# A nanobody interface with a DUF1896 family protein

The starting design is a 114-residue nanobody (VHH) that sits against a mostly helical surface of a DUF1896 family protein, shown here as what may be a single domain. All structures and outcomes below are computed predictions, not measurements, and real binding may differ.

Target sequence: MEAILQQKLHDYIVSHNPELLLKLQENFSLTTYISDKVAVTMAMVKSLIQEGRTPYDIEELALQEMTAELRPSKFLYLKNILEEEFPDEYNKFSEAGVLTYELVNLIDACQEIFQNAEFSEANEDNRFLRYAVIAQVHDYLL

Starting nanobody: QVQLVESGGGLVQAGGSLRLSCAASGSVVRGNDMGWYRQAPGKQRELVAAIDTDGNAQYADSVKGRFTLSRDNAKNTVYLQMNSLKPEDTAVYYCNVLGFPDYWGQGTQVTVSS

Here is the predicted structure of the unmutated complex.
Amino acid sequence: MEAILQQKLHDYIVSHNPELLLKLQENFSLTTYISDKVAVTMAMVKSLIQEGRTPYDIEELALQEMTAELRPSKFLYLKNILEEEFPDEYNKFSEAGVLTYELVNLIDACQEIFQNAEFSEANEDNRFLRYAVIAQVHDYLL
Amino acid sequence: QVQLVESGGGLVQAGGSLRLSCAASGSVVRGNDMGWYRQAPGKQRELVAAIDTDGNAQYADSVKGRFTLSRDNAKNTVYLQMNSLKPEDTAVYYCNVLGFPDYWGQGTQVTVSS
């Protein structure tokens, strides 16, 4: 179970939070971060086994617990805006192999906007926030 | 090309008021959601107020209750009424079409002295 959860958390971070992945790799702490998160979750896993839950349900619930502080993804939010509102630039970056690099830089460029909005699941669909981010992305791409 | 001309900025004491105007060529205001942005020296441009085509306005938390955005579709113009101004409101103010800010005008300078 632990090895499966470690792989699932790693795959989640790669796809949803590459800015976290890069920071953890820079600090040589990726393996420790993943193993610590899984270890903290093992009490929940044991309880769910005692309840008679299927391995599939246990894995899904454990992943939700381990990723709670990582949601919503600023990376995917900006990726969506870049793809929908700036498709030529999105395609250019994707074809050049720099899309992840540019999106991580965009997270930094939008840091104040996300902080002032207290970016969360409650406001990730807010149109005012979206318009503010679109303007910052436009300024970044100049 | 669409042209947007901001006006109404100036120097004002804290607690004072200013009314900004944004005049557009063609039917740009009538047909679009419009916004006011500001940029202070050394800071990123921020959206402070947005208004949809139906006249529903939204505001940044820093200006709620002090700023009022309105539109006059017949004049193809939007207005930003700024009351209870603070030194922190000092910036160049720009208007634009929301979602498509491809072009920025010169803006209008607002300076709030303490």

Numbering runs sequentially along each chain and follows no antibody scheme. The nanobody's L47, A50, Q58 and A60 gather around target F128. Its L47 and L98 lie against target Y131, to which D33 of CDR1 forms a hydrogen bond. Farther along, framework Y37 meets target A135, and framework R45 makes a salt bridge with target D139. Framework Q44 touches target Q136 and hydrogen-bonds to the backbone of target A109. In CDR3, P101 rests against target H138 and bonds to it through its own backbone.

Each candidate carries edits to the nanobody and is compared with its parent, the best design up to that point.

## CDR2 and CDR3 along the target's F128–H138 stretch

Q58N/D102T is computed to be unfavorable. In the parent, Q58 lies against target F128 and D102 grazes target H138, whereas the candidate cannot be placed reliably. The shorter asparagine may fall short of the ring, but the effects of the two edits cannot be separated.

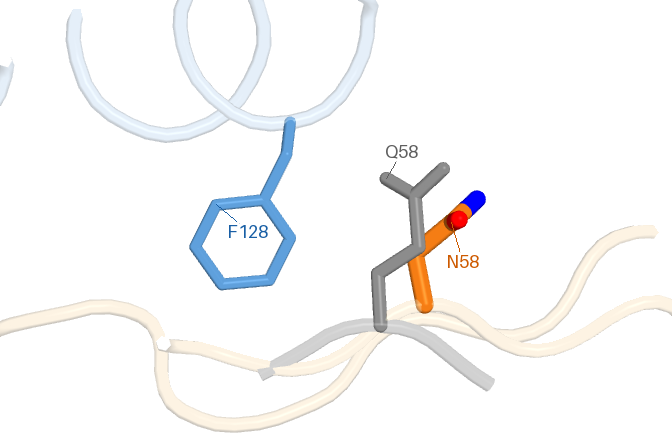
Q58N beside target F128, with the old side chain in gray, the new one in orange and the target's residues in blue. Here and below, any dashes link polar atoms that lie close in one sampled model; some don't hold up in repeat predictions, and the text doesn't count them.

For Y59D, the predicted effect is negative. Y59 only brushes target F128, yet with aspartate there the binding mode is uncertain. So slight a contact does not explain the result, though the tyrosine may support the nanobody's own structure.

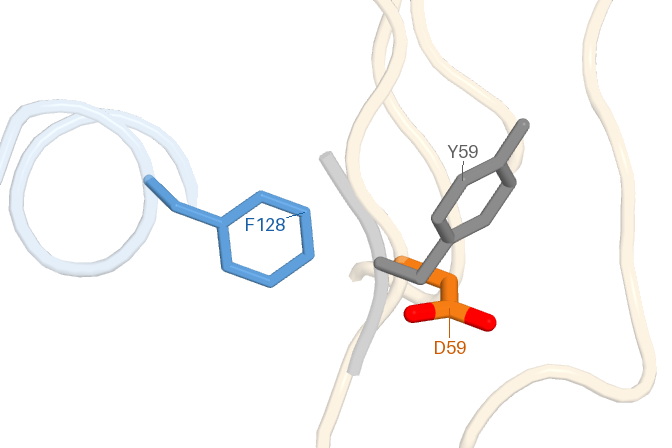
Y59D near target F128.

G99S/P101R is predicted to impair binding. It replaces both the proline that engages target H138 and a glycine lying close to target E85, Y131 and I134, and no dependable complex emerges. Glycine and proline strongly influence backbone shape, so either edit could distort CDR3.

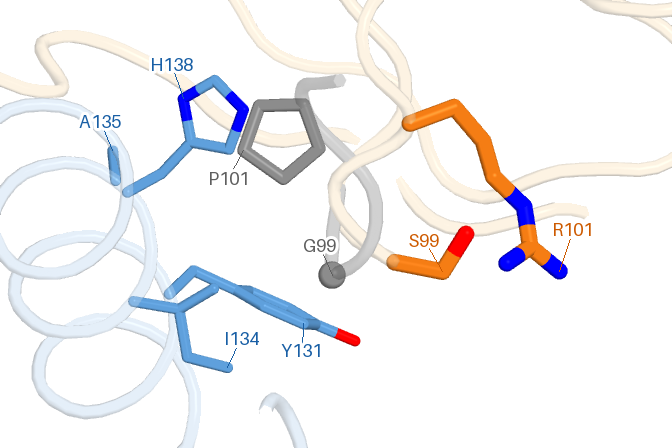
G99S/P101R laid onto the parent's pose, with target Y131, I134, A135 and H138.

L98E is inferior by the score. Leucine offers target Y131 a nonpolar surface, while the glutamate candidate has no well-defined placement. Burying a carboxylate against an aromatic ring is probably costly.

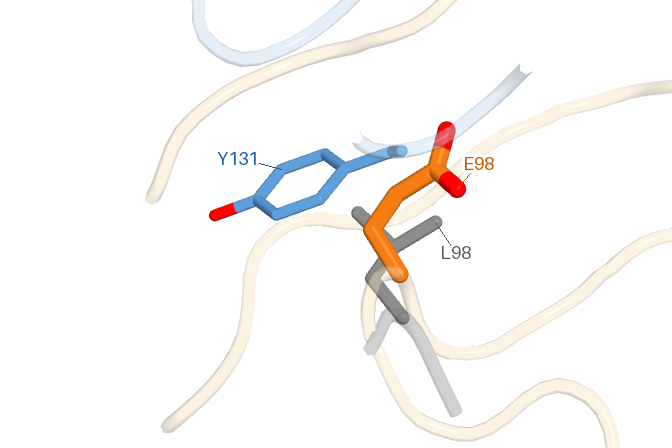
L98E next to target Y131.

The predicted effect of A50R is negative. The alanine fits against target F128, and with arginine the docking becomes unreliable. There may be too little room here for a long, charged side chain.

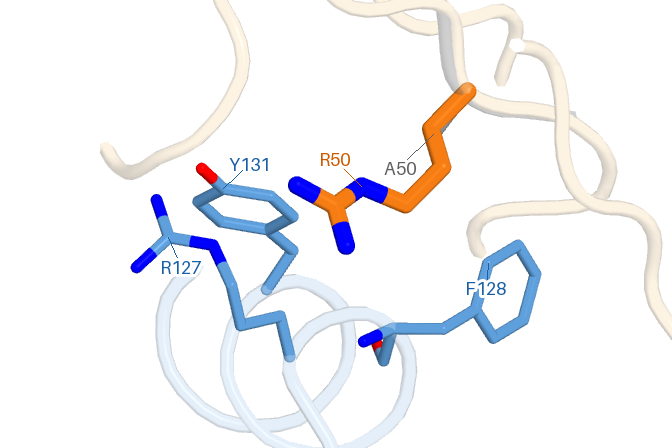
A50R laid onto the parent's pose, with target R127, F128 and Y131.

Y59N/L98E is computed to be unfavorable. The light touch of Y59 on target F128 and the packing of L98 against target Y131 give way to an uncertain arrangement. L98E is unfavorable by itself, so this says little about asparagine at 59.

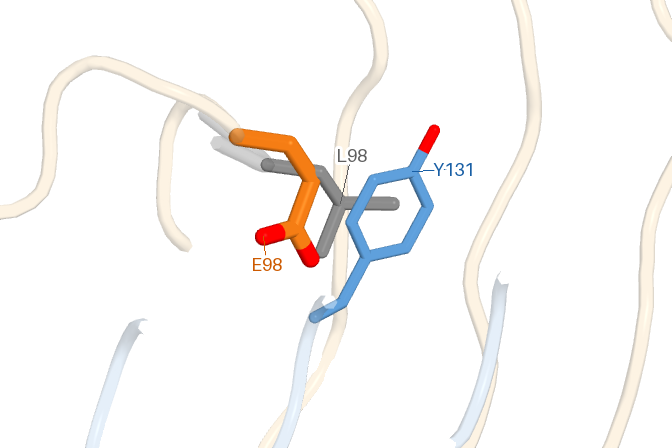
The L98E edit of Y59N/L98E, with target Y131.

For L98V/G99L, the predicted effect is neutral, and the parent is kept. Valine preserves the contact with target Y131, and L99 leans on the same ring, which glycine hardly reached. A50 also meets target Y131, and Q58 gains a hydrogen bond to the backbone of target F128. Nonpolar side chains seem tolerated here, although the added contacts bring no clear benefit.

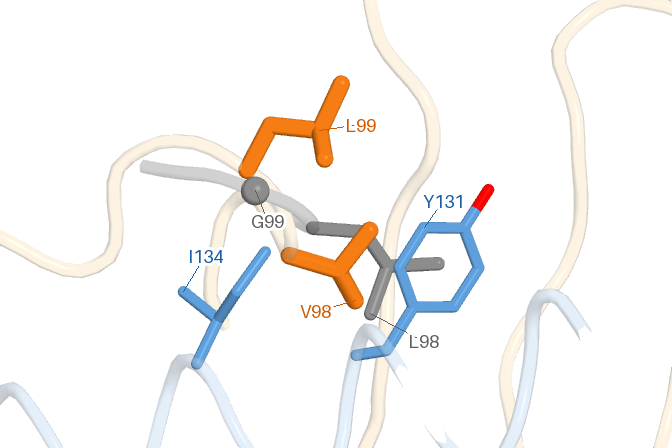
L98V/G99L with target Y131 and I134.

Y59F/L98E is predicted to impair binding. Phenylalanine retains the ring that skims target F128 in the parent, yet the complex is again poorly defined. The likelier cause is the exchange of leucine for glutamate beside target Y131, which is unfavorable alone.

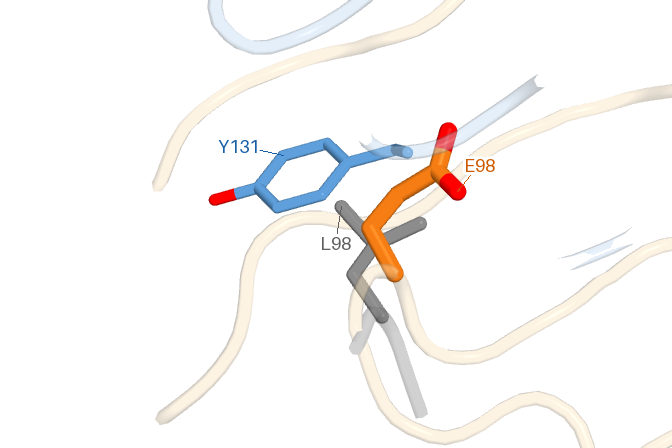
The L98E edit of Y59F/L98E, with target Y131.

By the score, Q58F is inferior to the parent. Glutamine contacts target F128, and although a phenylalanine might in principle stack there, no convincing pose results. The position may prefer a flexible, polar side chain to a bulky ring.

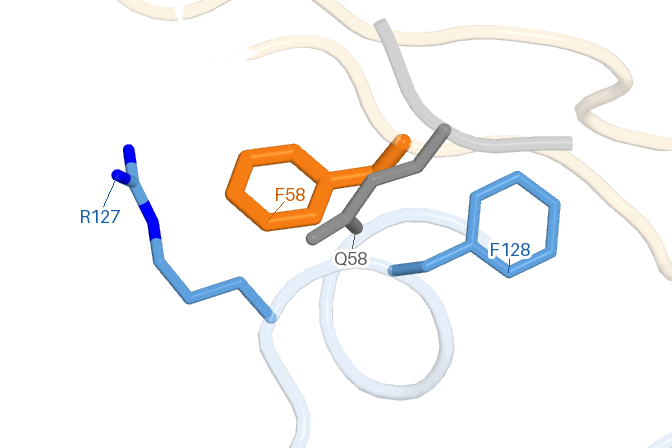
Q58F with target R127 and F128.

Q58E/L98Y is predicted to improve binding and becomes the parent. E58 keeps the contact with target F128. Y98 covers target I134 as well as Y131, and hydrogen-bonds to target E85 and R130. Tyrosine plausibly suits this spot because its ring supplies packing while its hydroxyl reaches polar neighbors, though this candidate alone cannot divide the credit.

Around target Y131, the nanobody's D33 and A50 add packing and its Y37 gains a hydrogen bond to the backbone. In exchange, A60 leaves target F128 and P101 leaves target H138.

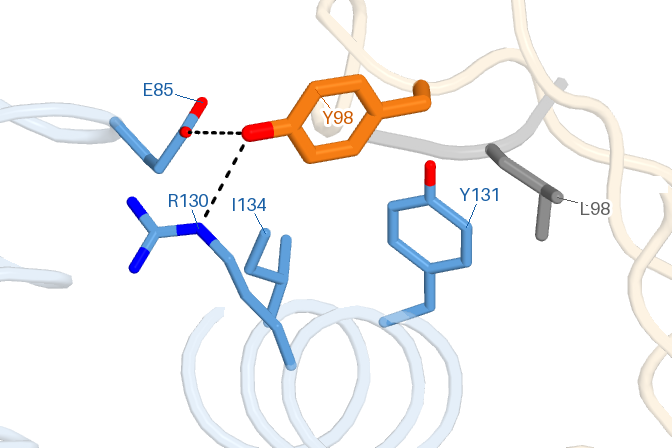
L98Y with target E85, R130, Y131 and I134.

E58K/Y59M is computed to be strongly unfavorable. The parent's E58 sits against target F128 with Y59 at the margin, while the candidate finds no trustworthy placement. Lysine may be repelled by nearby target R127, but the loss of Y59 could also contribute.

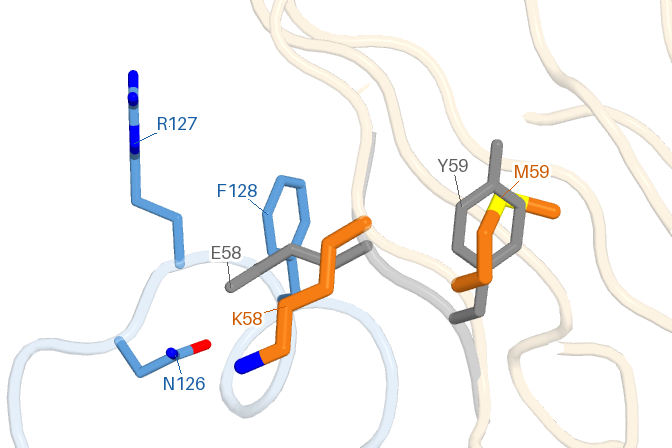
E58K/Y59M with target N126, R127 and F128.

E58D/Y98L has a negative predicted effect. D58 still touches target F128 and forms a salt bridge with target R127, while D33 loses the bridge it makes to that arginine in the parent. L98 contacts only target Y131, giving up target E85, R130 and I134. A60 and P101 recover their starting contacts, and Y37 and A50 release target Y131.

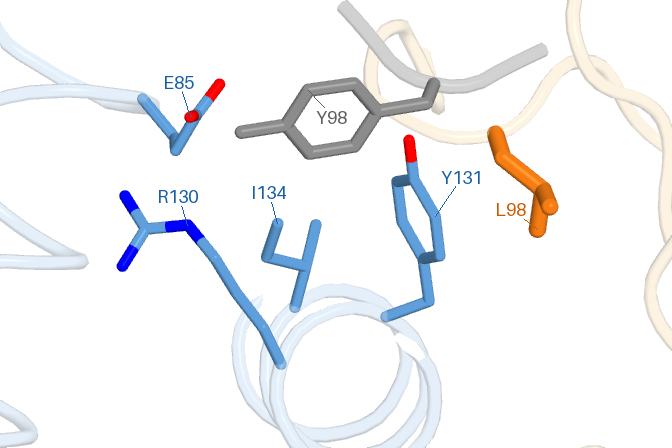
The Y98L edit of E58D/Y98L, with target E85, R130, Y131 and I134.

R30S/Y98L is inferior by the score. Neither residue at position 30 makes a lasting contact with the target, and L98 again reaches only target Y131. P101 returns to target H138, but D33 loses its bridge to target R127, and Y37 and A50 again let go of target Y131. Since E58 is retained, this points to Y98 as the likely source of the earlier gain.

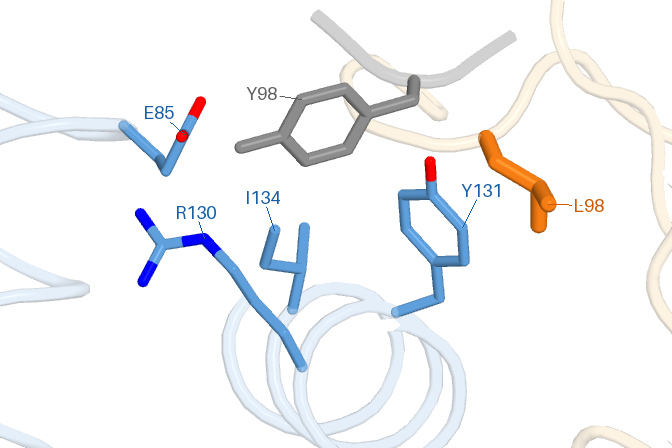
The Y98L edit of R30S/Y98L, with target E85, R130, Y131 and I134.

## Nanobody position 102 and CDR1

D102Y is predicted to improve binding greatly, and this candidate becomes the parent. The aspartate only grazes target F86 and H138. Tyrosine packs against target F86 and E89 and hydrogen-bonds to the latter, while A50 loses contact with target Y131 and P101 with target I134. The gain probably reflects both the new packing and the removal of a negative charge near the target's acidic E85 and E89.

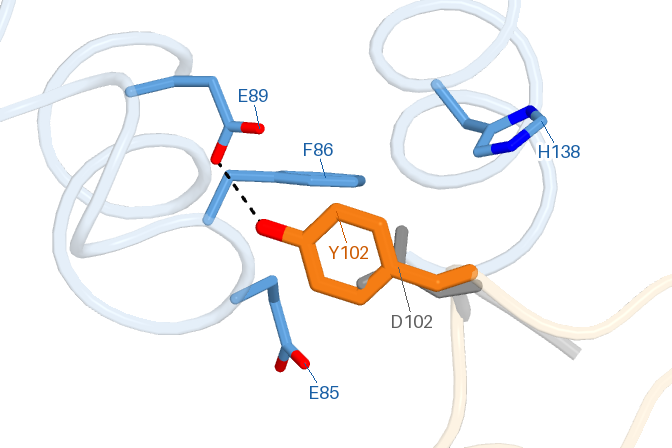
D102Y with target E85, F86, E89 and H138.

The predicted effect of D33Q/Y102K is strongly negative. In the parent, D33 pairs with target R127 and bonds to target Y131, while Y102 covers target F86 and E89. The candidate has no reliable binding mode. Glutamine cannot form the salt bridge and lysine lacks the ring, so either loss could be responsible.

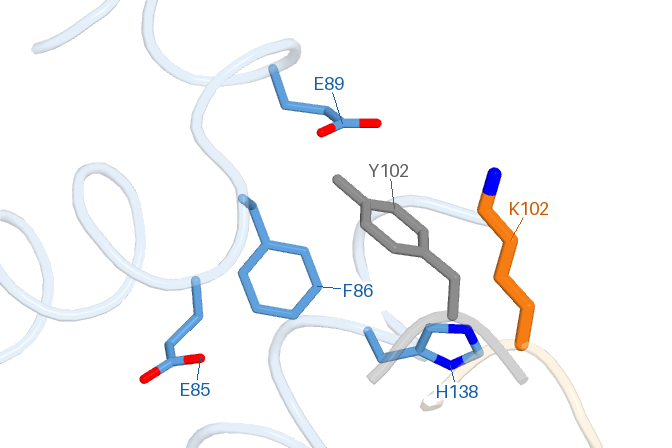
Y102K with target E85, F86, E89 and H138.

## CDR3 around nanobody position 101

P101G/Y102V is computed to be favorable and is carried forward as the parent. P101 lay against target E85 and F86, whereas G101 only skims target E84, E85 and P87. V102 gives up the tyrosine's contacts with target E89, but packs against target E85 and F86 and forms a backbone-to-backbone hydrogen bond with that glutamate. Glycine's flexibility may let the main chains meet, though neither edit is tested alone.

The nanobody also shifts on the target. Q44 moves from target A109 to a hydrogen bond and packing with target D139, and R45 trades its salt bridge there for contact with target H138. D52 of CDR2 loses a salt bridge with target R127.

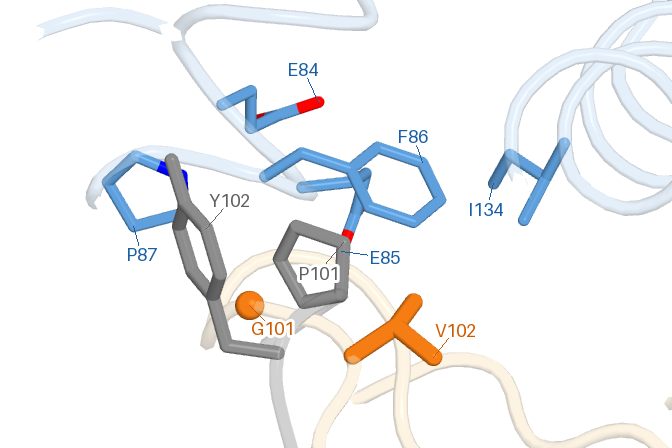
P101G/Y102V with target E84, E85, F86, P87 and I134, the previous nanobody laid onto the new pose.

Y98I/G101Y is far inferior by the score. The parent's Y98 lies across target Y131 and I134, with G101 just beside target E84, E85 and P87, and the candidate cannot be positioned with any certainty. Isoleucine may cover too little of the helix, or a large ring at 101 may crowd the loop.

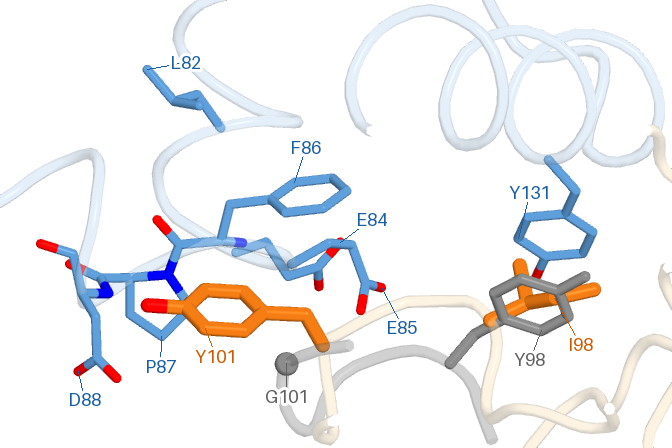
Y98I/G101Y laid onto the parent's pose, with target residues including E84, E85, F86, P87 and Y131.

Y98L/G101L is predicted to impair binding severely. L98 keeps target Y131 but not I134, and L101 turns from the target's E85 region to its I134, A135 and H138. The pose shifts so that Q44, R45 and A60 regain their starting contacts with target A109, D139 and F128, respectively, at the cost of the newer Q44 and R45 contacts. The added packing at 101 apparently cannot make up for what the pair of edits disturbs.

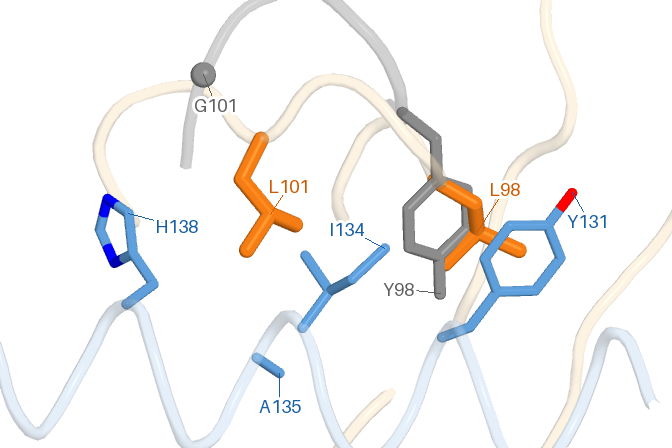
Y98L/G101L with target Y131, I134, A135 and H138, the parent laid onto the new pose.

## The whole interface

The best design is Q58E/L98Y/P101G/D102V relative to the start. It is far superior to the starting nanobody by the score, and its interface is predicted with confidence.

Final nanobody: QVQLVESGGGLVQAGGSLRLSCAASGSVVRGNDMGWYRQAPGKQRELVAAIDTDGNAEYADSVKGRFTLSRDNAKNTVYLQMNSLKPEDTAVYYCNVYGFGVYWGQGTQVTVSS

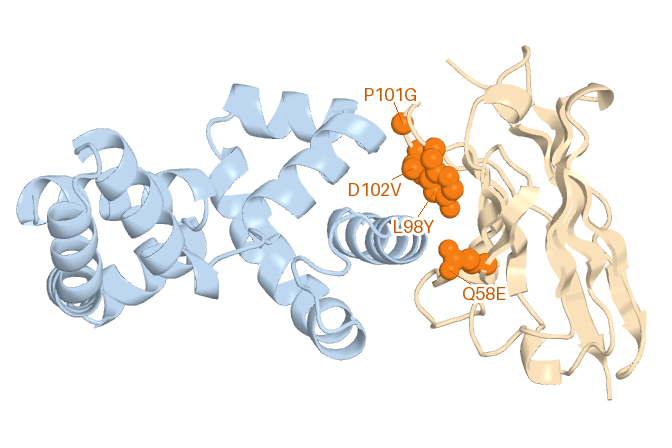
The final complex, with the target in pale blue, the nanobody in pale orange and the side chains that differ from the start as orange spheres.

The predictions favor a binder that encloses the target's aromatic F128 and Y131. That calls for nonpolar L47, a small A50, glutamate or glutamine at 58, and an acidic D33 to pair with target R127 and bond to target Y131. At nanobody position 98 they favor tyrosine, which spans target Y131 and I134, although its earlier hydrogen bonds are absent from the final pose.

They also favor a CDR3 that engages target E85 and F86. Tyrosine at 102 serves well alongside P101, and G101 with V102 is computed to be better still, with the backbones of G99 and V102 both bonding to target E85. The framework completes the surface, with Y37 on target Y131 and A135, Q44 on target D139, and R45 and W104 on target H138.

The single edits that the predictions disfavor are L98E, A50R, Q58F and Y59D. Lysine at 58 or 102, the loss of D33, and arginine, leucine or tyrosine at 101 also look worth avoiding, though each appears only alongside another edit.